Tuning a nanobody against a Lactococcus VOC family protein

The target is a VOC family protein from Lactococcus, possibly a single domain of it: MKLDTYGLFVKNLAVMVPFYCENLGFTTEWDGNPDHADLFDKVTGFRLMLSQRNFIEELLGRKTVEFDLNMRMEQAFLVGSHSEVDEKFVAFKLAGIKIISEPVTYPWGQRAFYFADPEGNLSEIFAE

The starting nanobody, numbered sequentially rather than by an antibody scheme: EVQLVESGGGLVQAGGSLRLSCVASGITDDDSLMAWYRQPPGNERDWVATIYRDKGNYADSVKGRFTVSRDNAKNTLYLQMNSLEPEDTATYYCWDDDDNIWGQGTLVTVSS

Predicted complex (target, then binder):
Amino acid sequence: MKLDTYGLFVKNLAVMVPFYCENLGFTTEWDGNPDHADLFDKVTGFRLMLSQRNFIEELLGRKTVEFDLNMRMEQAFLVGSHSEVDEKFVAFKLAGIKIISEPVTYPWGQRAFYFADPEGNLSEIFAE
Amino acid sequence: EVQLVESGGGLVQAGGSLRLSCVASGITDDDSLMAWYRQPPGNERDWVATIYRDKGNYADSVKGRFTVSRDNAKNTLYLQMNSLEPEDTATYYCWDDDDNIWGQGTLVTVSS
């Protein structure tokens, strides 16, 4: 058994697909269908599946919950150096991406900042 | 509360054209994702076209024949359908992502 795929149930794929591809190093052959997109990490090939949230609501007969910030998960994006963390922070701030926390170097040596994707999923850029 | 009402369906001969309209009532977000779907008789609903701001995307089966557009001043989404084929016969639905809202549909019948 392996973790094969991680899925996000999203409202607006026309916002979310470009956000991940342009800012977070994903590729896609998405055709513009608002129901579904497969994204692949450029480095690892790991599949991030974006699906319109009404699909899972209908399948399971339950409503999804709206969050301003979804703190029940995180997506962690590794970069090559502490200076690259700071460079990404500046770029994301200039792009108008919602910053949750500024870069901090922790006592164990990692440097990171936190941001939210357009639908409020908590994420970080970090370096060892 | 937002409601979507489709119109412009009808009977048309193959090779003909129709323009479908979808009027949104109430206050809508001008940054919403809107789409057209169709449900052929006895089949599942299929995606036809999507519009976000001024960019449209199309299913392969309708590329080059159908054009999606929107007039934000009128809160109206349009589907221009040209070179219609009998396989385009379906109930056409308008969809908006803002509250996962569907219209009630408008029937298009393409006769040979």
């Amino acid at each position: 058994m392996k973790l094969d795929t991680y899925g996000l149930f999203v409202k607006n794929l026309a916002v979310m697909v470009p956000f991940y591809c342009e800012n977070l190093g994903f590729t896609t052959e998405w055709d513009g269908n608002p129901d579904h997109a497969d994204l692949f990490d450029k480095v690892t090939g790991f599949r991030l599946m974006l699906s319109q949230r009404n699909f899972i609501e209908e399948l399971l007969g339950r409503k999804t919950v709206e969050f301003d910030l979804n703190m029940r998960m995180e997506q962690a994006f590794l970069v090559g150096s502490h200076s690259e963390v700071d460079e990404k922070f500046v770029a994301f701030k200039l792009a108008g991406i919602k910053i949750i926390s500024e870069p901090v170097t922790y006592p164990w040596g990692q440097r990171a900042f936190y941001f939210a994707d357009p639908e409020g999923n908590l994420s970080e850029i970090f370096a060892e | 509360e937002v409601q979507l009402v489709e119109s412009g369906g009808g009977l048309v001969q193959a090779g003909g054209s129709l323009r479908l309209s979808c009027v949104a009532s109430g206050i809508t977000d001008d940054d919403s994702l809107m789409a057209w779907y169709r449900q052929p008789p006895g089949n599942e609903r299929d995606w036809v076209a999507t519009i976000y701001r001024d960019k449209g995307n199309y299913a392969d089966s309708v590329k080059g024949r159908f054009t999606v557009s929107r007039d934000n001043a009128k809160n109206t989404l349009y589907l221009q359908m040209n070179s219609l084929e009998p396989e385009d016969t379906a109930t056409y639905y308008c969809w908006d992502d803002d509250d996962n809202i569907w219209g009630q549909g408008t029937l298009v019948t393409v006769s040979s």

All structures and binding outcomes here are computed, and none has been measured.

Would swapping the starting nanobody, our working design, for the Asp98Tyr/Asn100Ser mutant improve binding?

Prediction: No, a setback. In the binder's CDR3, Asp98 forms a salt bridge and a backbone hydrogen bond with target Lys11, while Asn100 hydrogen-bonds to target Asn54. Tyrosine is bulky and uncharged, and serine has less reach than asparagine. Either could matter, but the mutant cannot be placed reliably enough to tell.

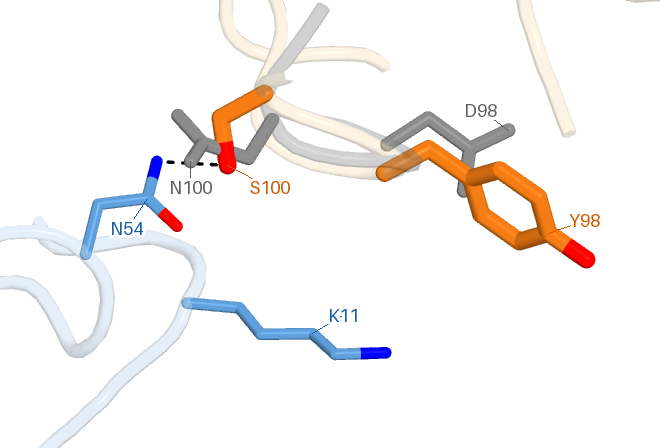
Asp98Tyr/Asn100Ser beside target Lys11 and Asn54, with old side chains gray, new ones orange and target residues blue. Here and below, any dashes link polar atoms that lie close in one sampled model; some don't hold up in repeat predictions, and the text doesn't count them.

Does Tyr52Arg/Asp98Arg retain, exceed or fall short of the working design's binding?

Prediction: It falls far short. Tyr52, in the binder's CDR2, rests against Ala14 and Val15 on a target helix. No dependable binding mode emerges for the mutant, though the chemistry suggests trouble at both sites: one arginine brings charge to a nonpolar patch, and the other faces the like-charged target Lys11.

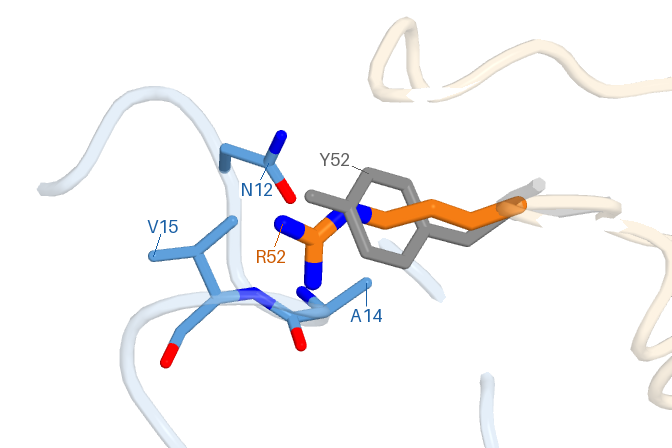
Tyr52Arg, laid onto the earlier design's pose, near target Asn12, Ala14 and Val15.

Does Asp97Thr bind the target less or more avidly than the working design?

Prediction: About equally avidly. The CDR3 aspartate hydrogen-bonds to target Asn12, whereas threonine only grazes target Lys11 and Gln52. Meanwhile, the binder's framework Tyr37 gains contact with target Pro34. The bond to Asn12 appears dispensable, or its loss is offset. Asp97 stays.

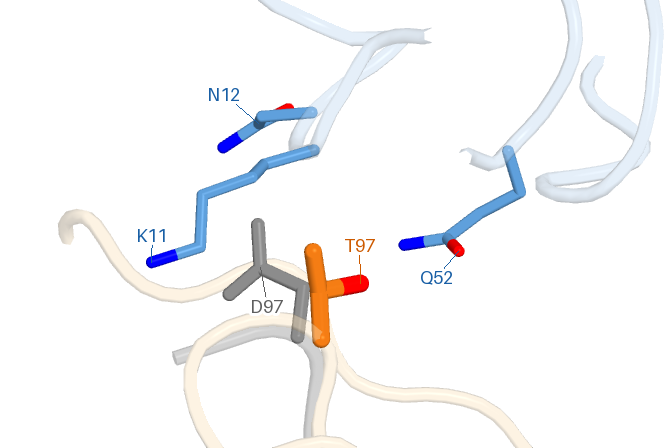
Asp97Thr with target Lys11, Asn12 and Gln52.

Would trading the working design for Tyr52Phe/Asn57Tyr give us a better binder?

Prediction: Yes, a large improvement. Phe52 keeps the contact with target Ala14 and Val15, shedding a hydroxyl that this nonpolar patch probably has little use for. Further along CDR2, Asn57 touches only target Gly32, while tyrosine also reaches Trp30 in the same loop. Broader ring packing is a plausible explanation, although the credit cannot be divided. Both substitutions enter the working design.

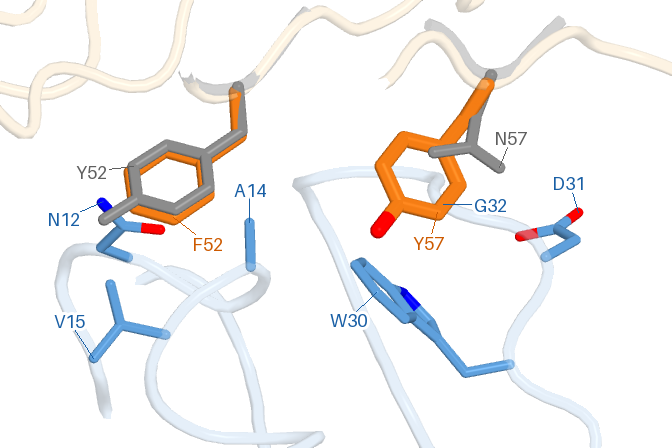
Tyr52Phe/Asn57Tyr with target Ala14, Val15, Trp30 and Gly32.

Does Lys55Gln match, beat or trail the working design?

Prediction: It trails. This substitution removes a positive charge from CDR2, but neither side chain makes lasting contact with the target. The contacts do not explain the loss, and Lys55 is kept.

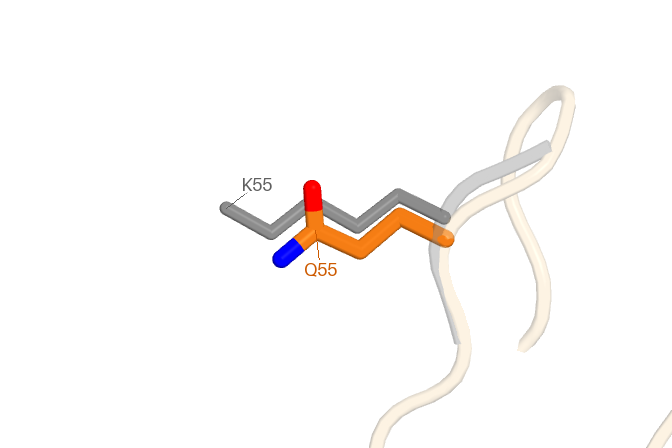
Lys55Gln, with no target residue close enough to draw.

Is Asp98Ser a less or more avid binder than the working design?

Prediction: About equally avid. The salt bridge to target Lys11 disappears, and serine merely brushes that residue. The binder's Asp97 trades its hydrogen bond to target Asn12 for contact with Lys11, its Leu33 leaves target Ala14, and its Asn100 gains a hydrogen bond to target Glu58. The interface seems able to rearrange and manage without the salt bridge. With nothing gained overall, Asp98 remains.

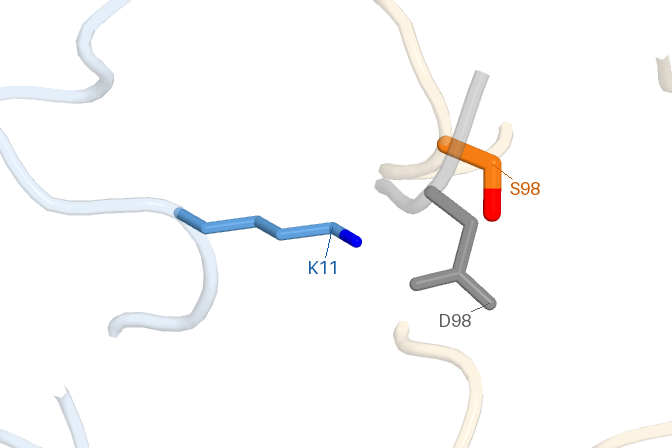
Asp98Ser beside target Lys11.

Would replacing the working design with Ser32Ile/Gly56Leu improve binding?

Prediction: Yes, an improvement. Binder positions 32, in CDR1, and 56, in CDR2, have no persistent contact with the target before or after. Larger hydrophobic side chains might help settle the loops, but the contacts offer no explanation, and either substitution could be responsible. Both are carried forward.

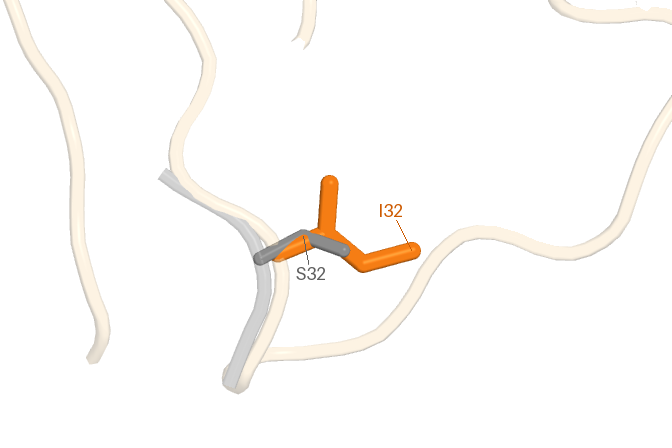
Ser32Ile, with no target residue near enough to show.

Does Leu33Val/Asp97Pro retain, exceed or fall short of the working design's binding?

Prediction: It falls far short. In CDR1, Leu33 lies against target Asn12 and Pro34, while the shorter valine touches Asn12 and Ala14. Pro97 still meets target Asn12 but loses the aspartate's hydrogen bond.

The effects spread. The binder's Thr50 loses its hydrogen bond to the backbone of target Gly32, its Asp98 exchanges the Lys11 salt bridge for a hydrogen bond to Asn12, and its Asn100 stops nestling against Asn54. Binder Lys55 now touches target Pro18 and pairs with Glu22. This looks like a shift into a poorer fit, perhaps because proline constrains CDR3 or valine underfills its space.

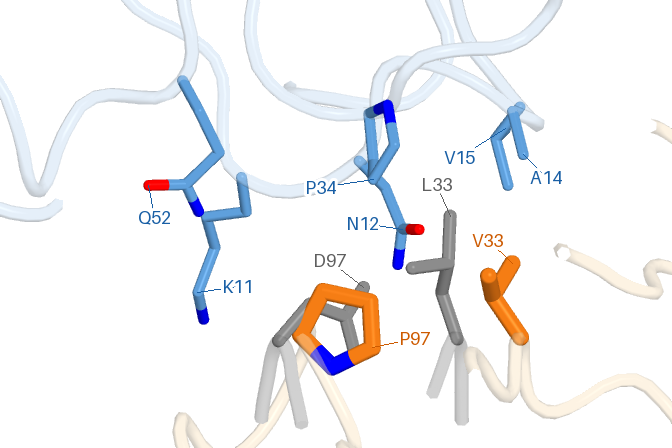
Leu33Val/Asp97Pro with target Asn12, Ala14 and Pro34.

Does Thr50Tyr/Phe52Ile bind less or more avidly than the working design?

Prediction: Far less avidly. The small CDR2 residue Thr50 hydrogen-bonds to the backbone of target Gly32, an arrangement a long tyrosine is unlikely to reproduce. Isoleucine keeps position 52 nonpolar but takes away the flat ring facing target Ala14 and Val15. The mutant's placement is uncertain, so both explanations are inferences.

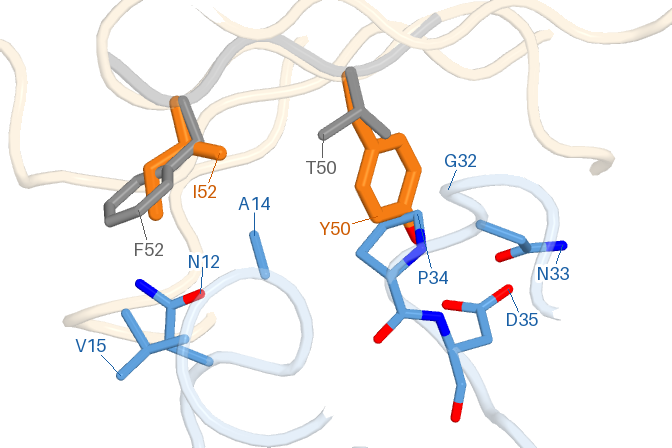
Thr50Tyr/Phe52Ile, laid onto the earlier design's pose, near target Ala14, Val15 and Gly32.

Would switching to Ala35Trp/Phe52Met improve on the working design?

Prediction: No, a large setback. The binder's Ala35, at the end of CDR1, only just reaches target Pro34, and tryptophan may be much too big for that gap. Methionine offers target Ala14 and Val15 a flexible chain in place of a rigid ring. No trustworthy complex emerges to show which matters more.

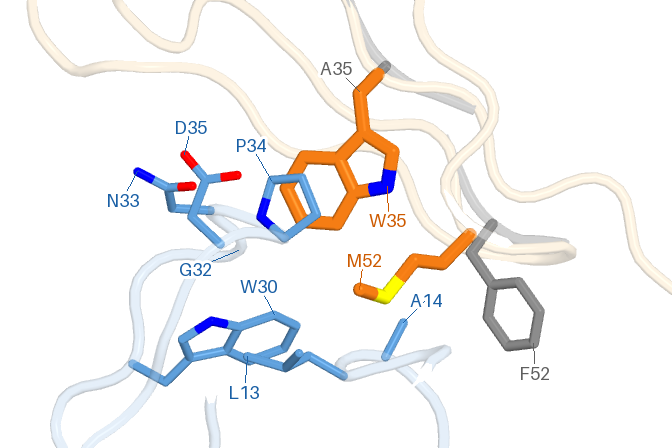
Ala35Trp/Phe52Met, laid onto the earlier design's pose, near target Ala14 and Pro34.

Does Tyr57Ser/Trp95His match, beat or trail the working design?

Prediction: It trails by a wide margin. In the working design, Tyr57 covers target Trp30, Asp31 and Gly32, while Trp95 in CDR3 sits against target Pro34 and the strand residue Gln52. Both replacements are smaller and more polar, so they probably give up buried surface, though the mutant's position on the target is unresolved.

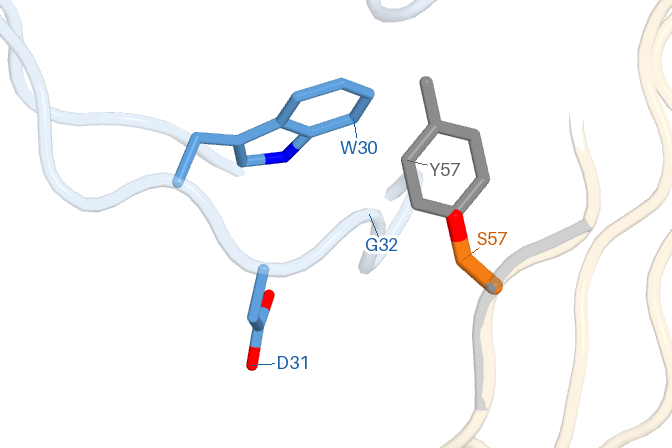
Tyr57Ser, laid onto the earlier design's pose, beside target Trp30, Asp31 and Gly32.

Is Asp31Phe/Tyr57Ile a less or more avid binder than the working design?

Prediction: Far less avid. The binder's own Asp31, in CDR1, makes only glancing contact with target Asn12, and phenylalanine puts a greasy ring near that polar residue. At position 57, branched isoleucine may not span the target's Trp30 to Gly32 stretch as tyrosine does. Without a reliable structure, neither can be singled out.

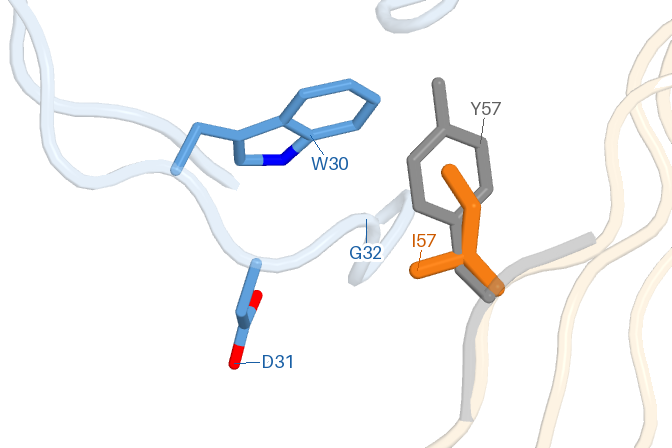
Tyr57Ile, laid onto the earlier design's pose, beside target Trp30, Asp31 and Gly32.

Would exchanging the working design for Phe52Trp/Tyr57His improve binding?

Prediction: No, a large setback. Both CDR2 positions stay aromatic, yet the mutant finds no convincing fit. Tryptophan may be too wide against target Ala14 and Val15, or histidine too small and polar for the Trp30 loop. Having a ring at each site is apparently not enough.

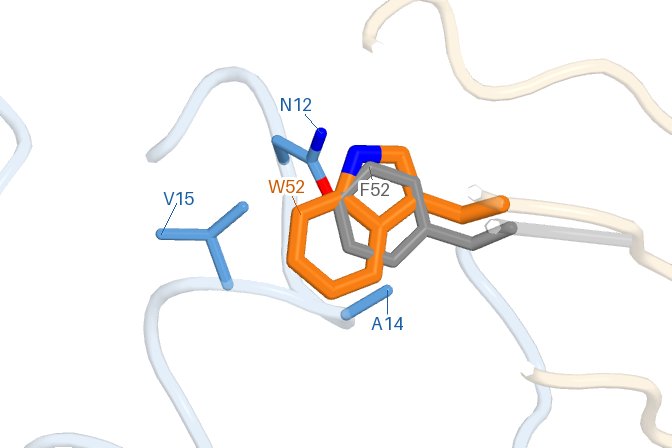
Phe52Trp with target Asn12, Ala14 and Val15.

Does Asp97Asn retain, exceed or fall short of the working design's binding?

Prediction: It exceeds it. Where aspartate hydrogen-bonds to target Asn12, asparagine bonds to target Gln52 and the backbone of Lys11, and its own backbone also bonds to Lys11. An amide can donate hydrogen bonds as well as accept them, which probably enables this network. Threonine, a shorter donor, only grazed those partners. The gain comes even though binder Asp98 loses its salt bridge to Lys11, and Asn97 joins the working design.

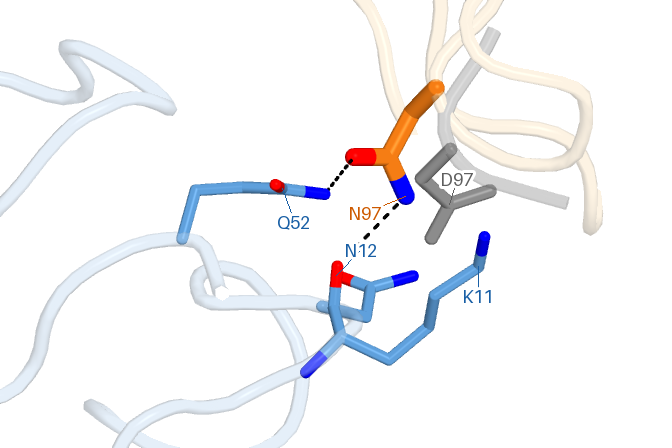
Asp97Asn with target Lys11, Asn12 and Gln52.

Does Leu33Phe bind less or more avidly than the working design?

Prediction: Far less avidly. Binder Leu33 now touches only target Pro34, and phenylalanine adds Asn12 and Ala14. However, binder Trp95 loses target Gln52, and the backbones of Asn97 and Asp98 lose their hydrogen bonds to target Lys11. The ring seems to pry CDR3 away, so its extra contact costs more than it earns.

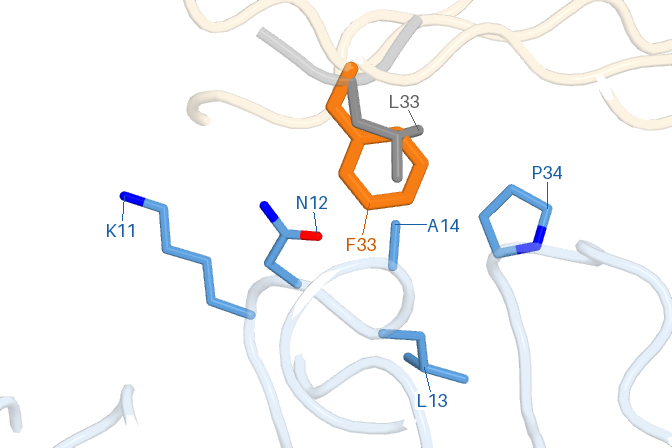
Leu33Phe with target Lys11, Asn12, Ala14 and Pro34.

Would swapping the working design for Asp98Tyr alone improve binding?

Prediction: No, a setback. Tyr98 preserves the backbone hydrogen bond to target Lys11, and binder Leu33 gains contact with target Asn12, but neighboring Asn97 loses the bond from its own backbone to Lys11. Since serine was tolerated here in an earlier design, bulk disturbing the loop is a likelier cause than lost charge.

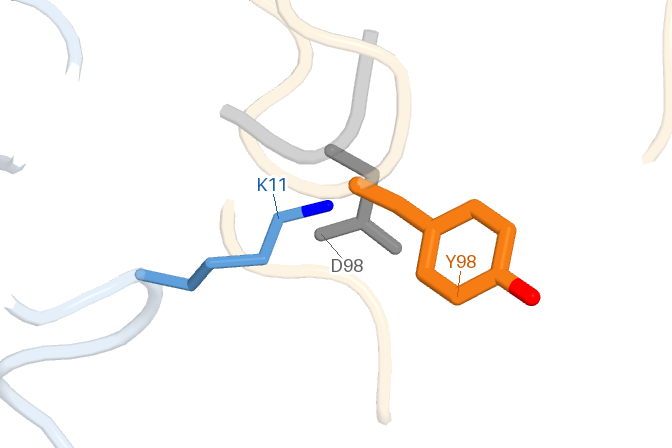
Asp98Tyr beside target Lys11.

Does Asp54Glu match, beat or trail the working design?

Prediction: It roughly matches it. This CDR2 substitution lengthens the side chain and keeps its charge, and neither version engages the target consistently. Binder Tyr37 loses some packing against target Asp35, with no apparent cost. Asp54 stays.

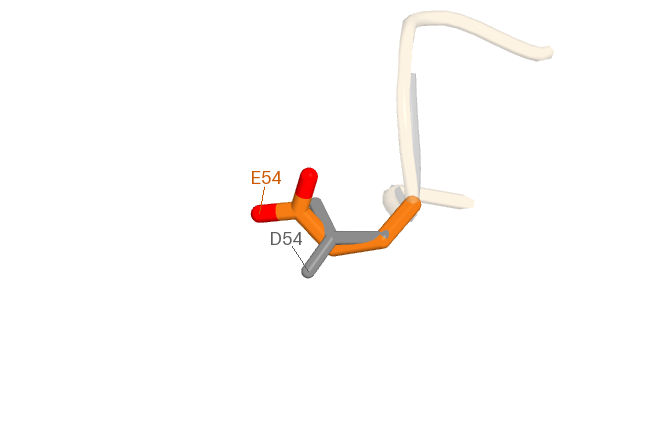
Asp54Glu, with no target residue within drawing range.

The best design overall is Ser32Ile/Tyr52Phe/Gly56Leu/Asn57Tyr/Asp97Asn, which has a confidently modelled interface and is predicted to bind far better than the starting nanobody.

Its sequence is: EVQLVESGGGLVQAGGSLRLSCVASGITDDDILMAWYRQPPGNERDWVATIFRDKLYYADSVKGRFTVSRDNAKNTLYLQMNSLEPEDTATYYCWDNDDNIWGQGTLVTVSS

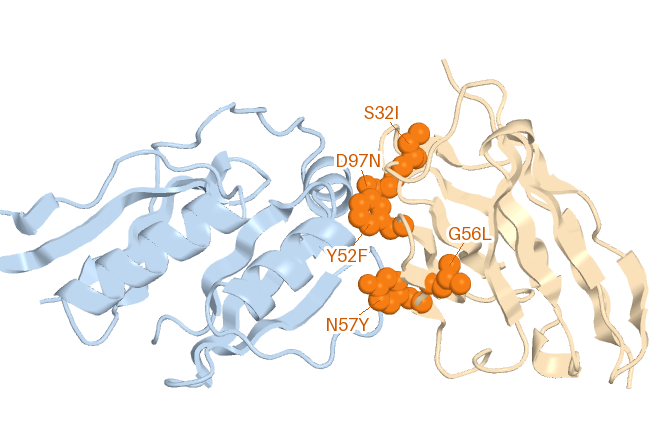
The whole final complex, with the target pale blue, the binder pale orange and side chains that differ from the start as orange spheres.

For this target, the predictions favor a binder that wraps the loop from Trp30 to Asp35. Binder Tyr57 lies along its beginning, framework Trp47 covers Asp31 through Pro34, and Thr50 and Tyr37 supply hydrogen bonds to the Gly32 backbone and Asp35. Binder Leu33 and Trp95 both meet Pro34, while Phe52 covers Ala14 and Val15 on the nearby helix. Phe52 with Tyr57 is the favored pairing, although neither was changed alone, and Trp47 and Tyr37 were never varied.

On the polar side, the predictions favor a neutral amide at binder position 97 to link target Lys11 and Gln52, a small residue such as aspartate or serine at 98, and keeping Asn100 against target Asn54. Backbone hydrogen bonds around Lys11 appear more valuable than a salt bridge to it. Away from the contacts, Lys55 and the Ile32/Leu56 pair are favored for reasons that remain unclear.

The predictions argue most directly against phenylalanine at binder position 33, tyrosine at 98 and glutamine at 55. With less certainty, since these came in pairs, they also discourage bulk at 35 or 50, arginine at 52 or 98, proline at 97, and giving up Phe52, Tyr57 or Trp95.